The target is a bacterial protein-tyrosine-phosphatase, an enzyme that removes phosphate from phosphotyrosine.

Target sequence: MNTKPIRLLFLCTGNSCRSIMAEAITNHYSNGRHLAFSAGSFPTGNIHPKAIETLTNHGIKPNAPRSKSWNEFKSESIDLVITVCDQAARESCPIFPGHPKKLHWSIPDPAKAEGSEMEINAAFEEVFNQLKQRIEKELLS

The site spans a strand running from Lys101 to Trp105 and a helix bearing Gln133, Arg134, Lys137 and Glu138, along with Ile6, Asp79, Leu80 and the terminal Ser141. The binder is a 115-residue nanobody that meets this surface with its three CDR loops.

Starting design: QLQLVESGGGLVQAGGSMRLSCAASRNSDFSIAGWHRQAPGKQRELVAKIFILRTNYADSVKGRFTISRDNTKNTVYLQMNSLKVEDTAVYYCAAHDSDENKEYWGQGTQVTVSS

Co-folded model of the target and the binder:
């Protein structure tokens, strides 16, 4: 069947870690049924290196990932907006064309993890697993 | 604590129609809602699911049942047409709350289809 993909926008304030991973995971497993993007209200401009490392360790290659403002999507047709951090859920999101549906996923910030390198890597792995489980259950099933 | 309350069940003759309702006790951002049923002596089975942007149906009900959602009333509906005796079951509403990442179930409502 030739249907247009569902267009998803993942939001987090910095667009450097959780939303980047959510975008990449969704695009990797979607089989063309979904097209995911990510953005932030106050983008850092940089992607956390361990976000990319964690994705790579799971065989996922993000397509030109970039930390970017949600204002880049003001003219885009988006079907579903998902805030992946609590701070972004409290922020005043721009009005997107088509009045997309909205969800919120409370995902812990792995960049705040402290301890050994192994403990920090485990925090990123846990966030990856939480995101993948939510994506599979709520978006891909 | 979120509660799901089913209503609309009862007795109906084969060939008839019935609409089930499932009301949530508070406003919630359900990503998935659905109906399951359990006939006497059988395992509970999925009847219909409604996601944000799509619906899925069990093969045995396709073309006869329609799931729909009214977000302004926090209510999910199952319209059942062309009812058959084998549709007799307790029907359960289930919904997944994205904020809590938690699944909720109703208490069930009996549907009895008589010949």
């Amino acid at each position: 069947m030739n249907t247009k993909p569902i267009r998803l926008l993942f939001l987090c304030t910095g667009n450097s870690c959780r939303s980047i991973m959510a975008e990449a995971i969704t695009n990797h497993y979607s089989n063309g049924r979904h097209l995911a993007f990510s953005a932030g209200s106050f983008p850092t401009g940089n992607i956390h290196p361990k976000a990319i490392e964690t994705l790579t360790n799971h065989g996922i290659k993000p397509n030109a990932p970039r930390s970017k403002s949600w204002n880049e999507f003001k003219s885009e047709s988006i079907d579903l907006v998902i805030t992946v951090c609590d701070q972004a859920a409290r922020e005043s999101c721009p009005i997107f064309p088509g009045h997309p549906k909205k969800l919120h996923w409370s995902i812990p910030d792995p960049a705040k993890a402290e301890g050994s390198e192994m403990e920090i890597n485990a925090a990123f792995e846990e966030v990856f697993n939480q995101l993948k489980q939510r994506i599979e259950k709520e978006l891909l099933s | 604590q979120l509660q799901l309350v089913e209503s609309g069940g009862g007795l109906v003759q084969a060939g008839g129609s019935m609409r089930l309702s499932c009301a949530a006790s508070r406003n919630s951002d359900f990503s998935i809602a659905g109906w399951h049923r359990q006939a006497p002596g059988k395992q509970r089975e999925l009847v219909a699911k409604i996601f944000i942007l799509r619906t899925n149906y069990a093969d045995s009900v396709k073309g006869r049942f329609t799931i729909s959602r009214d977000n302004t009333k926090n209510t999910v509906y199952l319209q059942m047409n062309s009812l058959k005796v084998e549709d007799t079951a307790v029907y359960y509403c289930a919904a997944h709350d994205s904020d809590e990442n938690k699944e909720y179930w109703g208490q069930g409502t009996q549907v009895t289809v008589s010949s």

Residues are numbered sequentially along each chain, not by an antibody scheme. All structures and binding effects here are computed, and none has been measured. Each step makes substitutions in the working design, the best variant so far.

We begin with Ile52 to Thr in CDR2 and Asn101 to Arg in CDR3. The original residues rest against the target's Lys101 and Arg134, respectively. Taken as a pair, the substitutions appear to disfavor predicted binding strongly, and the starting design stays. No reliable pose emerges. Lost hydrophobic surface or a positive charge beside Arg134 could be responsible.

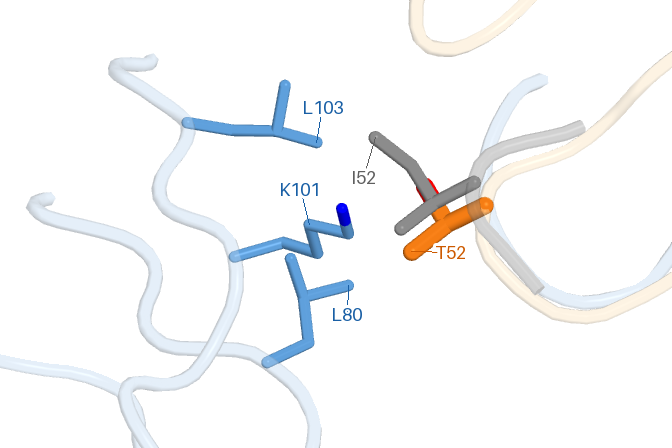
Ile52 to Thr, overlaid on the earlier pose near target Leu80, Lys101 and Leu103, with the old side chain gray, the new one orange and target residues blue. The close-ups each come from a single predicted structure, whose polar contacts are dashed; the text goes by what most predictions agree on, which may be fewer bonds.

Next come Phe51 to Leu in CDR2 and Asp99 to Thr in CDR3. Phe51 lies against target Ser141, while Asp99 grazes target His104. It seems that the pair is inconsequential for predicted binding, and it is not kept. Both new residues merely brush the target, and CDR2 loses contacts with target Asp79 and Leu139, apparently at little net cost.

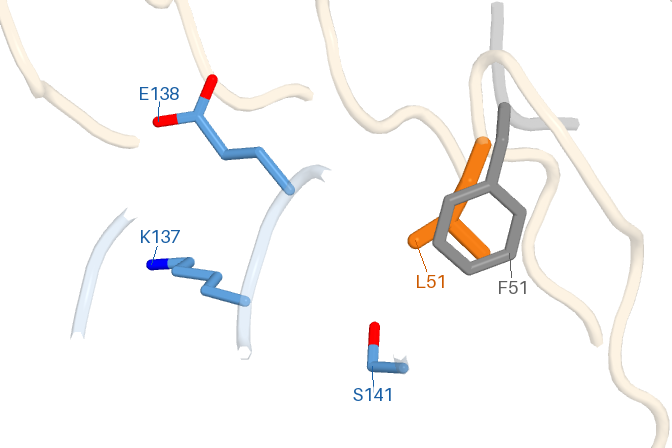
Phe51 to Leu, with target Lys137, Glu138 and Ser141.

Now consider Ile52 to Val with Ser98 to Gly. Ile52 touches target Lys101, and Ser98 in CDR3 hydrogen-bonds to target Glu138 and, through its backbone, Arg134. Relative to the working design, this pair is predicted to be highly detrimental to binding and is dropped. The binder cannot be placed with confidence. Glycine lacks serine's hydroxyl and may loosen the loop, while valine offers less packing surface.

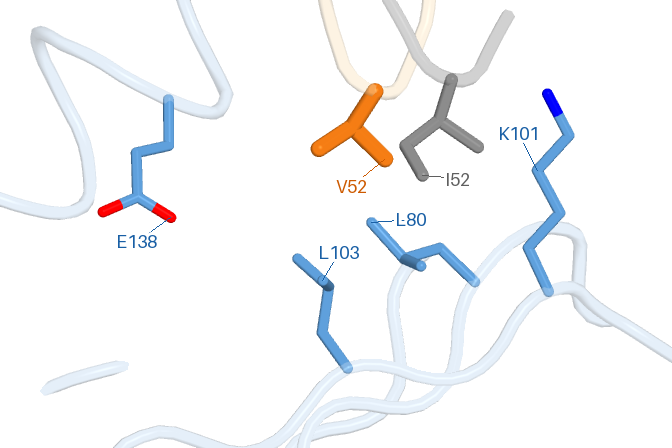
Ile52 to Val, with target Leu80, Lys101, Leu103 and Glu138.

Leu53 to Gly and Asn101 to Leu follow. Leu53 in CDR2 sits against target Ile6 and Asp79, and Asn101 against target Arg134. Together they appear to disfavor modelled binding, so neither is retained. The pose changes: Gly53 has no stable contact, and Leu101 lies on target Lys102 and Leu103. Removing the side chain at 53 may release an anchor.

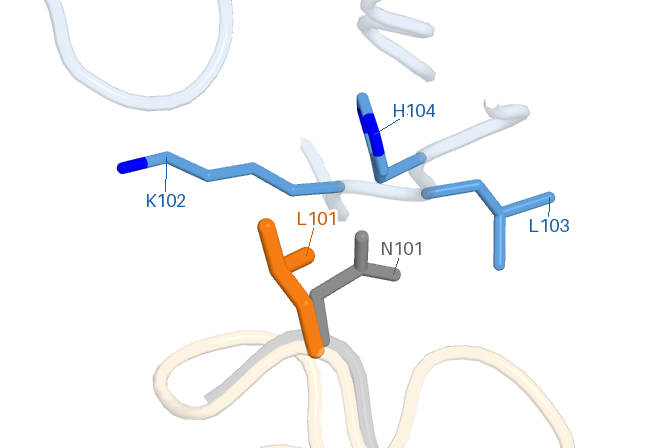
Asn101 to Leu near target Lys102, Leu103 and His104, with the old binder overlaid on the new pose.

The next step combines Leu53 to Phe with Asp99 to Thr. Leu53 meets target Ile6 and Asp79, and Asp99 only skims target His104. The pair seems favorable to predicted binding and enters the working design. Phe53 keeps leucine's partners and adds target Leu80 and Lys101. Thr99 rests on His104 and forms backbone-to-backbone hydrogen bonds with target His104 and Ser106. The larger ring probably covers the nonpolar patch better, and β-branched threonine suits an extended backbone, although it made no such bonds when paired with Leu51.

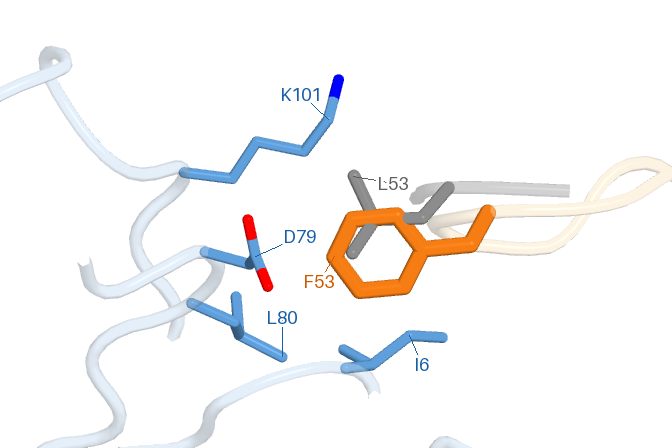
Leu53 to Phe, with target Ile6, Asp79, Leu80 and Lys101.

Take Ser31 to Gly with Ile52 to Val. Ser31 in CDR1 touches target Leu103 and hydrogen-bonds to Glu138, while Ile52 now contacts target Leu80, Lys101 and Leu103. The pair is likely neutral for computed binding and is not adopted. Gly31 keeps only glancing contact. Val52 loses Leu103 but adds a hydrogen bond from its backbone to Lys101, which may compensate. This tolerance of valine points toward Gly98 as the problem when those two were paired.

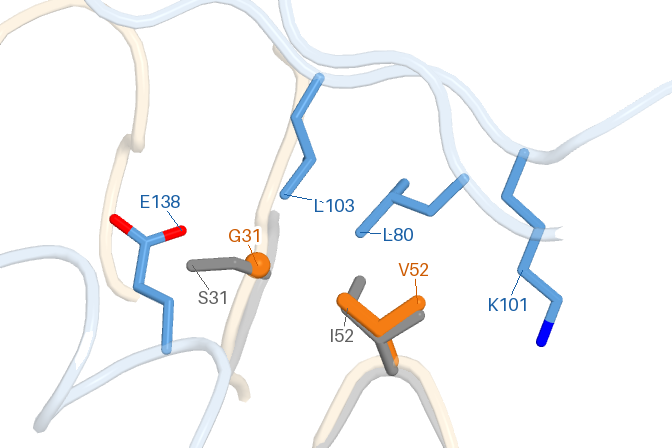
Ile52 to Val and Ser31 to Gly, with target Leu80, Lys101, Leu103 and Glu138.

Ile32 to Gln comes with Asn101 to Trp. Ile32 in CDR1 lies against target Lys137 and Glu138, and Asn101 hydrogen-bonds to target Gln133 while touching Arg134. Taken together, they appear to disfavor predicted binding and are set aside. Gln32 hydrogen-bonds to target Ser141 and the Lys137 backbone, and Trp101 spreads along the helix. However, binder Arg54, His96 and Thr99 each lose a contact, so the local gains may disturb the fit elsewhere.

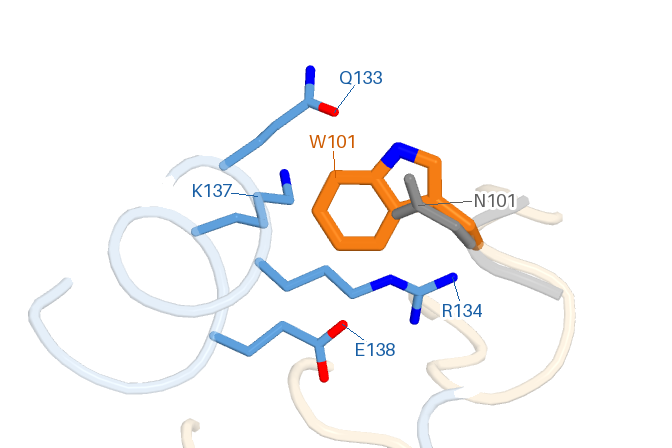
Asn101 to Trp, with target Gln133, Arg134, Lys137 and Glu138.

In CDR2, we turn to Phe53 to Ile and Arg54 to Lys. Phe53 covers the patch around target Ile6, and Arg54 touches target Ser141 and bonds to its backbone. These substitutions seem unfavorable to modelled binding, and the working design stands. Ile53 reaches only Ile6, while Lys54 loses Ser141 and sits near the target's positive Arg33. Two CDR3 hydrogen bonds also disappear. Reduced packing and charge repulsion are both plausible causes.

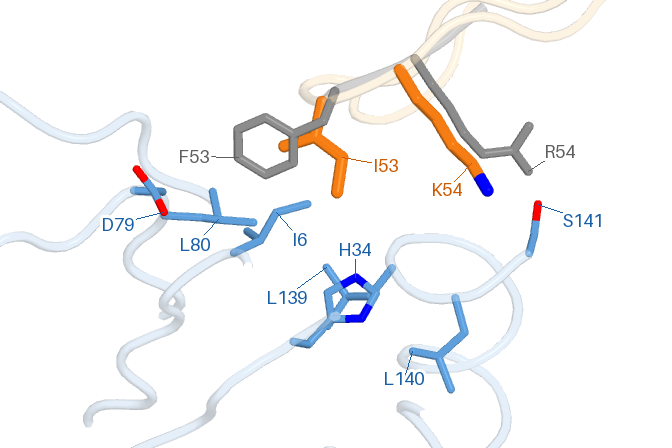
Phe53 to Ile and Arg54 to Lys, with target residues including Ile6, Asp79, Leu80 and Ser141.

Ile32 to Glu and His96 to Arg alter two residues lying against target Lys137 and Glu138, with His96 in CDR3 hydrogen-bonding to both. The pair is expected to be severely detrimental to binding and is discarded. There is no dependable pose to inspect. Because the target presents opposite charges side by side, each new charge may be repelled by one even as it is drawn to the other.

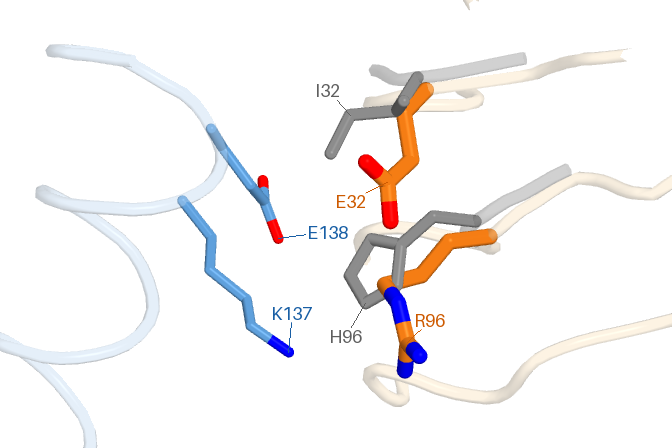
His96 to Arg and Ile32 to Glu, with target Lys137 and Glu138.

Next are Phe51 to Gln and Ser98 to Arg. Phe51 contacts target Ser141, and Ser98 bonds to target Arg134 and Glu138. In combination they appear to disfavor predicted binding strongly, and neither is kept. The binder's placement becomes uncertain. Arginine may be too bulky for serine's position, though the loss of the ring at 51 could also contribute.

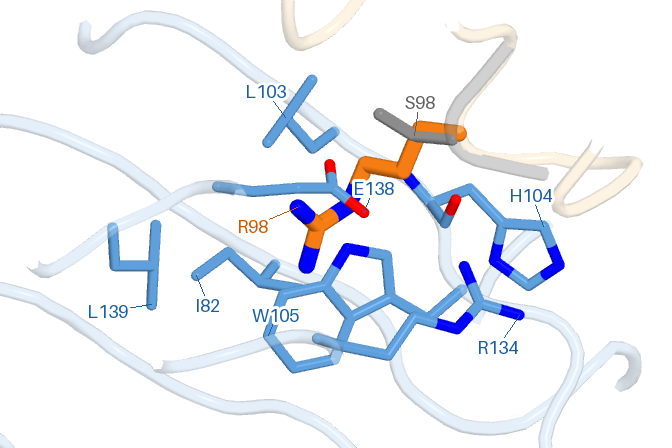
Ser98 to Arg, overlaid on the earlier pose near target Leu103, Trp105, Arg134 and Glu138.

Within CDR1, Ser31 to Gly is paired with Ile32 to Asn. Ser31 meets target Leu103 and Glu138, and Ile32 meets target Lys137 and Glu138. It seems that this pair is unfavorable to computed binding, so it is dropped. Gly31 hardly reaches the target, and Asn32 trades packing for a hydrogen bond to the Lys137 backbone. Since Gly31 was tolerated alongside Val52, losing the hydrophobic side chain at 32 is the likelier cause.

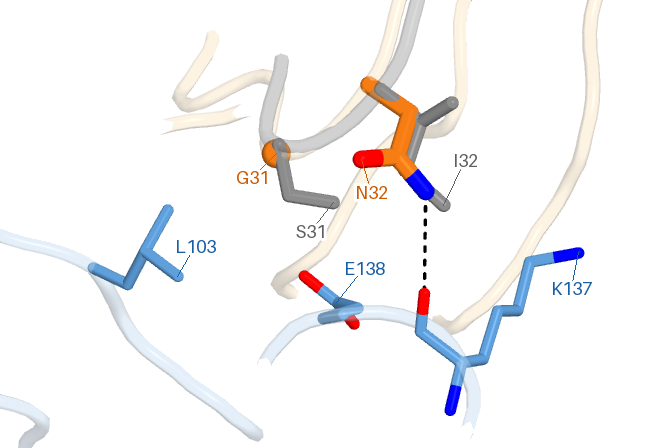
Ser31 to Gly and Ile32 to Asn, with target Leu103, Lys137 and Glu138.

In CDR3, consider Ser98 to Gly and Glu103 to Lys. Ser98 bonds to target Arg134 and Glu138, and the binder's Glu103 forms a salt bridge with target Lys137. The pair is likely detrimental to predicted binding and is not retained. Gly98 keeps the backbone bond to Arg134 but loses Glu138, Lys103 finds no lasting partner, and binder Thr99 loses its bond to target Ser106. Either substitution could explain the decline, since each removes a polar link to the helix.

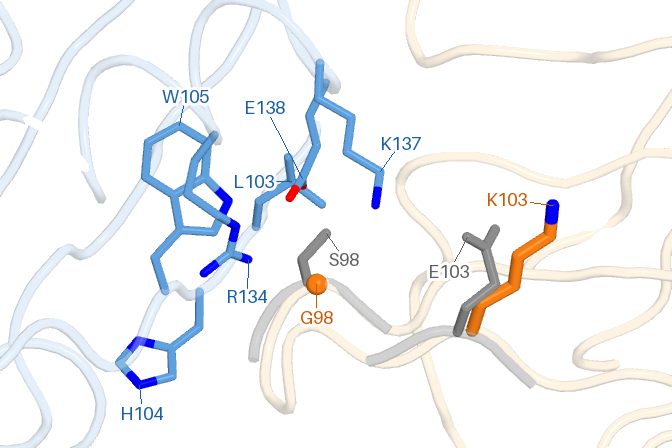
Ser98 to Gly and Glu103 to Lys, with target residues including Arg134, Lys137 and Glu138.

The following step makes Asp29 to Tyr and Asn101 to Tyr. Asp29 in CDR1 only brushes target Lys102 and Leu103, while Asn101 engages target Gln133 and Arg134. Together they appear to favor predicted binding, and both are carried forward. Tyr29 lies along target Lys102, Leu103 and His104, and Tyr101 along target Gln133, Arg134 and Lys137. Aromatic rings pack well on the aliphatic stems of long side chains, which may outweigh the contacts lost by binder Phe51, Arg54 and His96.

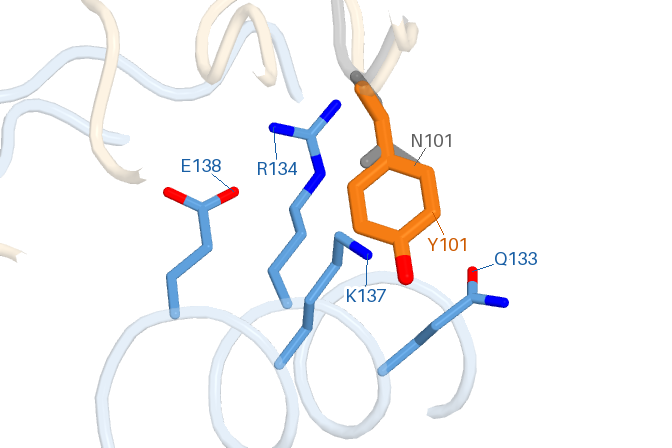
Asn101 to Tyr, with target Gln133, Arg134, Lys137 and Glu138.

Now take Ile52 to Leu with Ser98 to Asp. Ile52 sits among target Leu80, Lys101 and Leu103, and Ser98 still bonds to target Arg134 and Glu138. The pair seems very unfavorable to modelled binding and is discarded. No trustworthy pose results. Aspartate would put a negative charge beside Glu138, and leucine's different branching may also fit poorly.

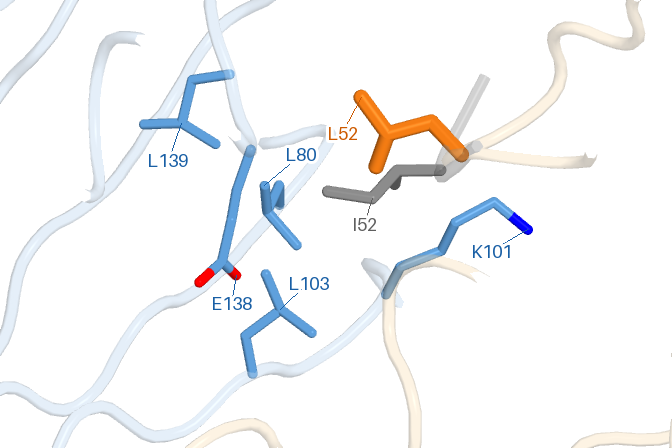
Ile52 to Leu, overlaid on the earlier pose near target Leu80, Lys101 and Leu103.

Ala33 to Met accompanies Arg54 to His. Ala33 in CDR1 has no consistent target contact, and Arg54 hydrogen-bonds to the backbone of target Ser141. The pair is predicted to be beneficial for binding and joins the working design. Met33 also lacks a stable contact, His54 keeps the same bond, and binder Ile52 loses target Leu80. These contacts do not explain the gain.

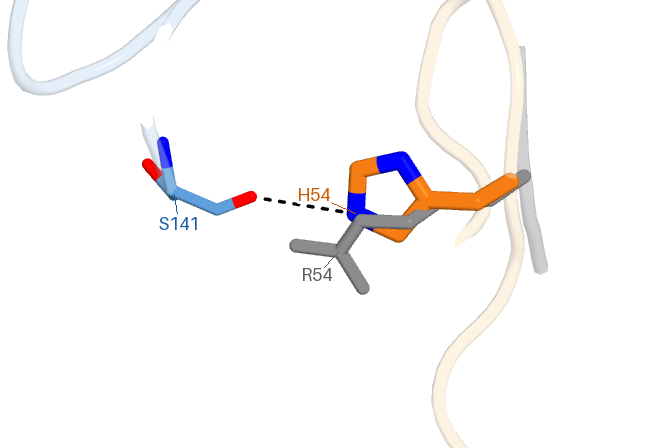
Arg54 to His, with target Ser141.

We then have Ser98 to Gly with Tyr101 to Asn. Ser98 bonds to target Arg134 and Glu138, and Tyr101 covers target Gln133, Arg134 and Lys137. Jointly they appear to disfavor computed binding strongly, and neither is adopted. Gly98 loses the Glu138 bond, Asn101 bonds to Gln133 and touches Arg134 but misses Lys137, and binder Tyr29 loses target Lys102 and His104. Loosening CDR3 may therefore unsettle CDR1 too.

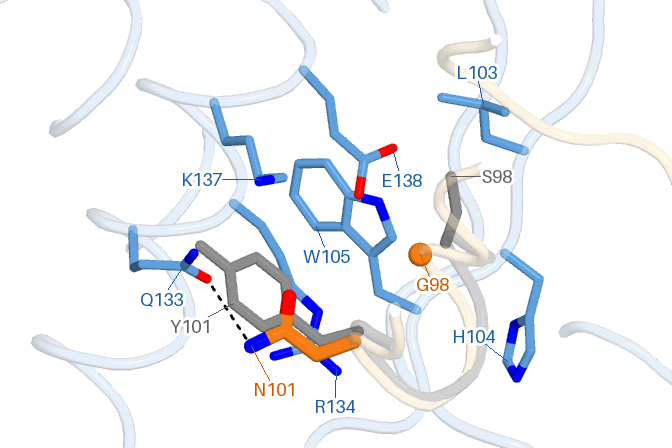
Ser98 to Gly and Tyr101 to Asn, with target residues including Gln133, Arg134, Lys137 and Glu138.

Tyr29 to Phe and Phe30 to Arg change neighbors in CDR1. Tyr29 lies on target Lys102 through His104, whereas Phe30 just grazes Leu103. In the working design they seem highly unfavorable to predicted binding, and both are dropped. The complex cannot be modelled confidently. Phe30 may support the loop's shape, but a role for the tyrosine hydroxyl cannot be excluded.

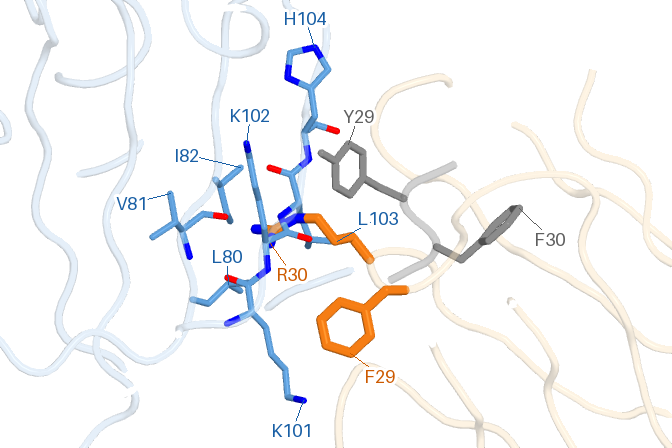
Tyr29 to Phe and Phe30 to Arg, overlaid on the earlier pose near target Lys101, Lys102, Leu103 and His104.

Consider Tyr101 to Asn with Glu103 to Asp. Tyr101 rests along the target helix, and Glu103 pairs with target Lys137. The combination is likely neutral for predicted binding, leaving the working design unchanged. Asn101 bonds to target Gln133 and touches Arg134, and Asp103 preserves the salt bridge. This suggests that the large loss with Gly98 and Asn101 owed more to the glycine.

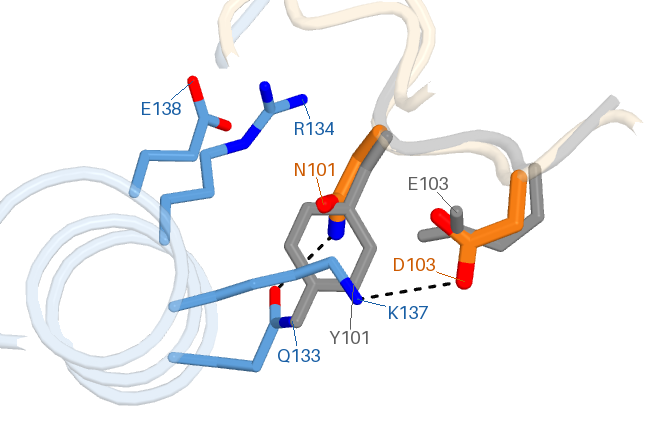
Tyr101 to Asn and Glu103 to Asp, with target Gln133, Arg134, Lys137 and Glu138.

The best design in the series carries Asp29 to Tyr, Ala33 to Met, Leu53 to Phe, Arg54 to His, Asp99 to Thr and Asn101 to Tyr. Its predicted binding is far better than that of the starting design, and its interface is modelled with confidence.

Final design: QLQLVESGGGLVQAGGSMRLSCAASRNSYFSIMGWHRQAPGKQRELVAKIFIFHTNYADSVKGRFTISRDNTKNTVYLQMNSLKVEDTAVYYCAAHDSTEYKEYWGQGTQVTVSS

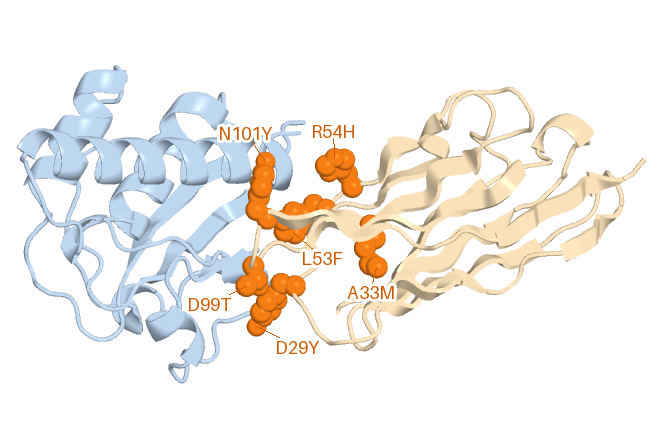
The final complex, with the target pale blue, the binder pale orange and side chains that differ from the start as orange spheres.

What does this target want from a binder? Because substitutions come in pairs, preferences at single positions are inferences. Along the target helix, the predictions favor a small hydrogen-bonding serine at binder position 98 and histidine at 96, both engaging target Glu138. They also favor hydrophobic isoleucine at 32 and an acidic residue at 103, either Glu or Asp, facing target Lys137. Position 101 accepts tyrosine or, alongside Asp103, asparagine.

On the target's strands, the predictions favor aromatic side chains at binder positions 29 and 53, a β-branched hydrophobic residue at 52, and threonine at 99, where the two backbones pair. Histidine at 54, bonding to target Ser141, is favored together with methionine at 33.

The predictions disfavor variants that replace Ser98, make 32 or 52 polar, shrink 53, reverse the charge at 103, or put arginine at 30, 96 or 101. Across the series, they favor added packing that leaves the binder's hydrogen bonds to target Glu138 intact.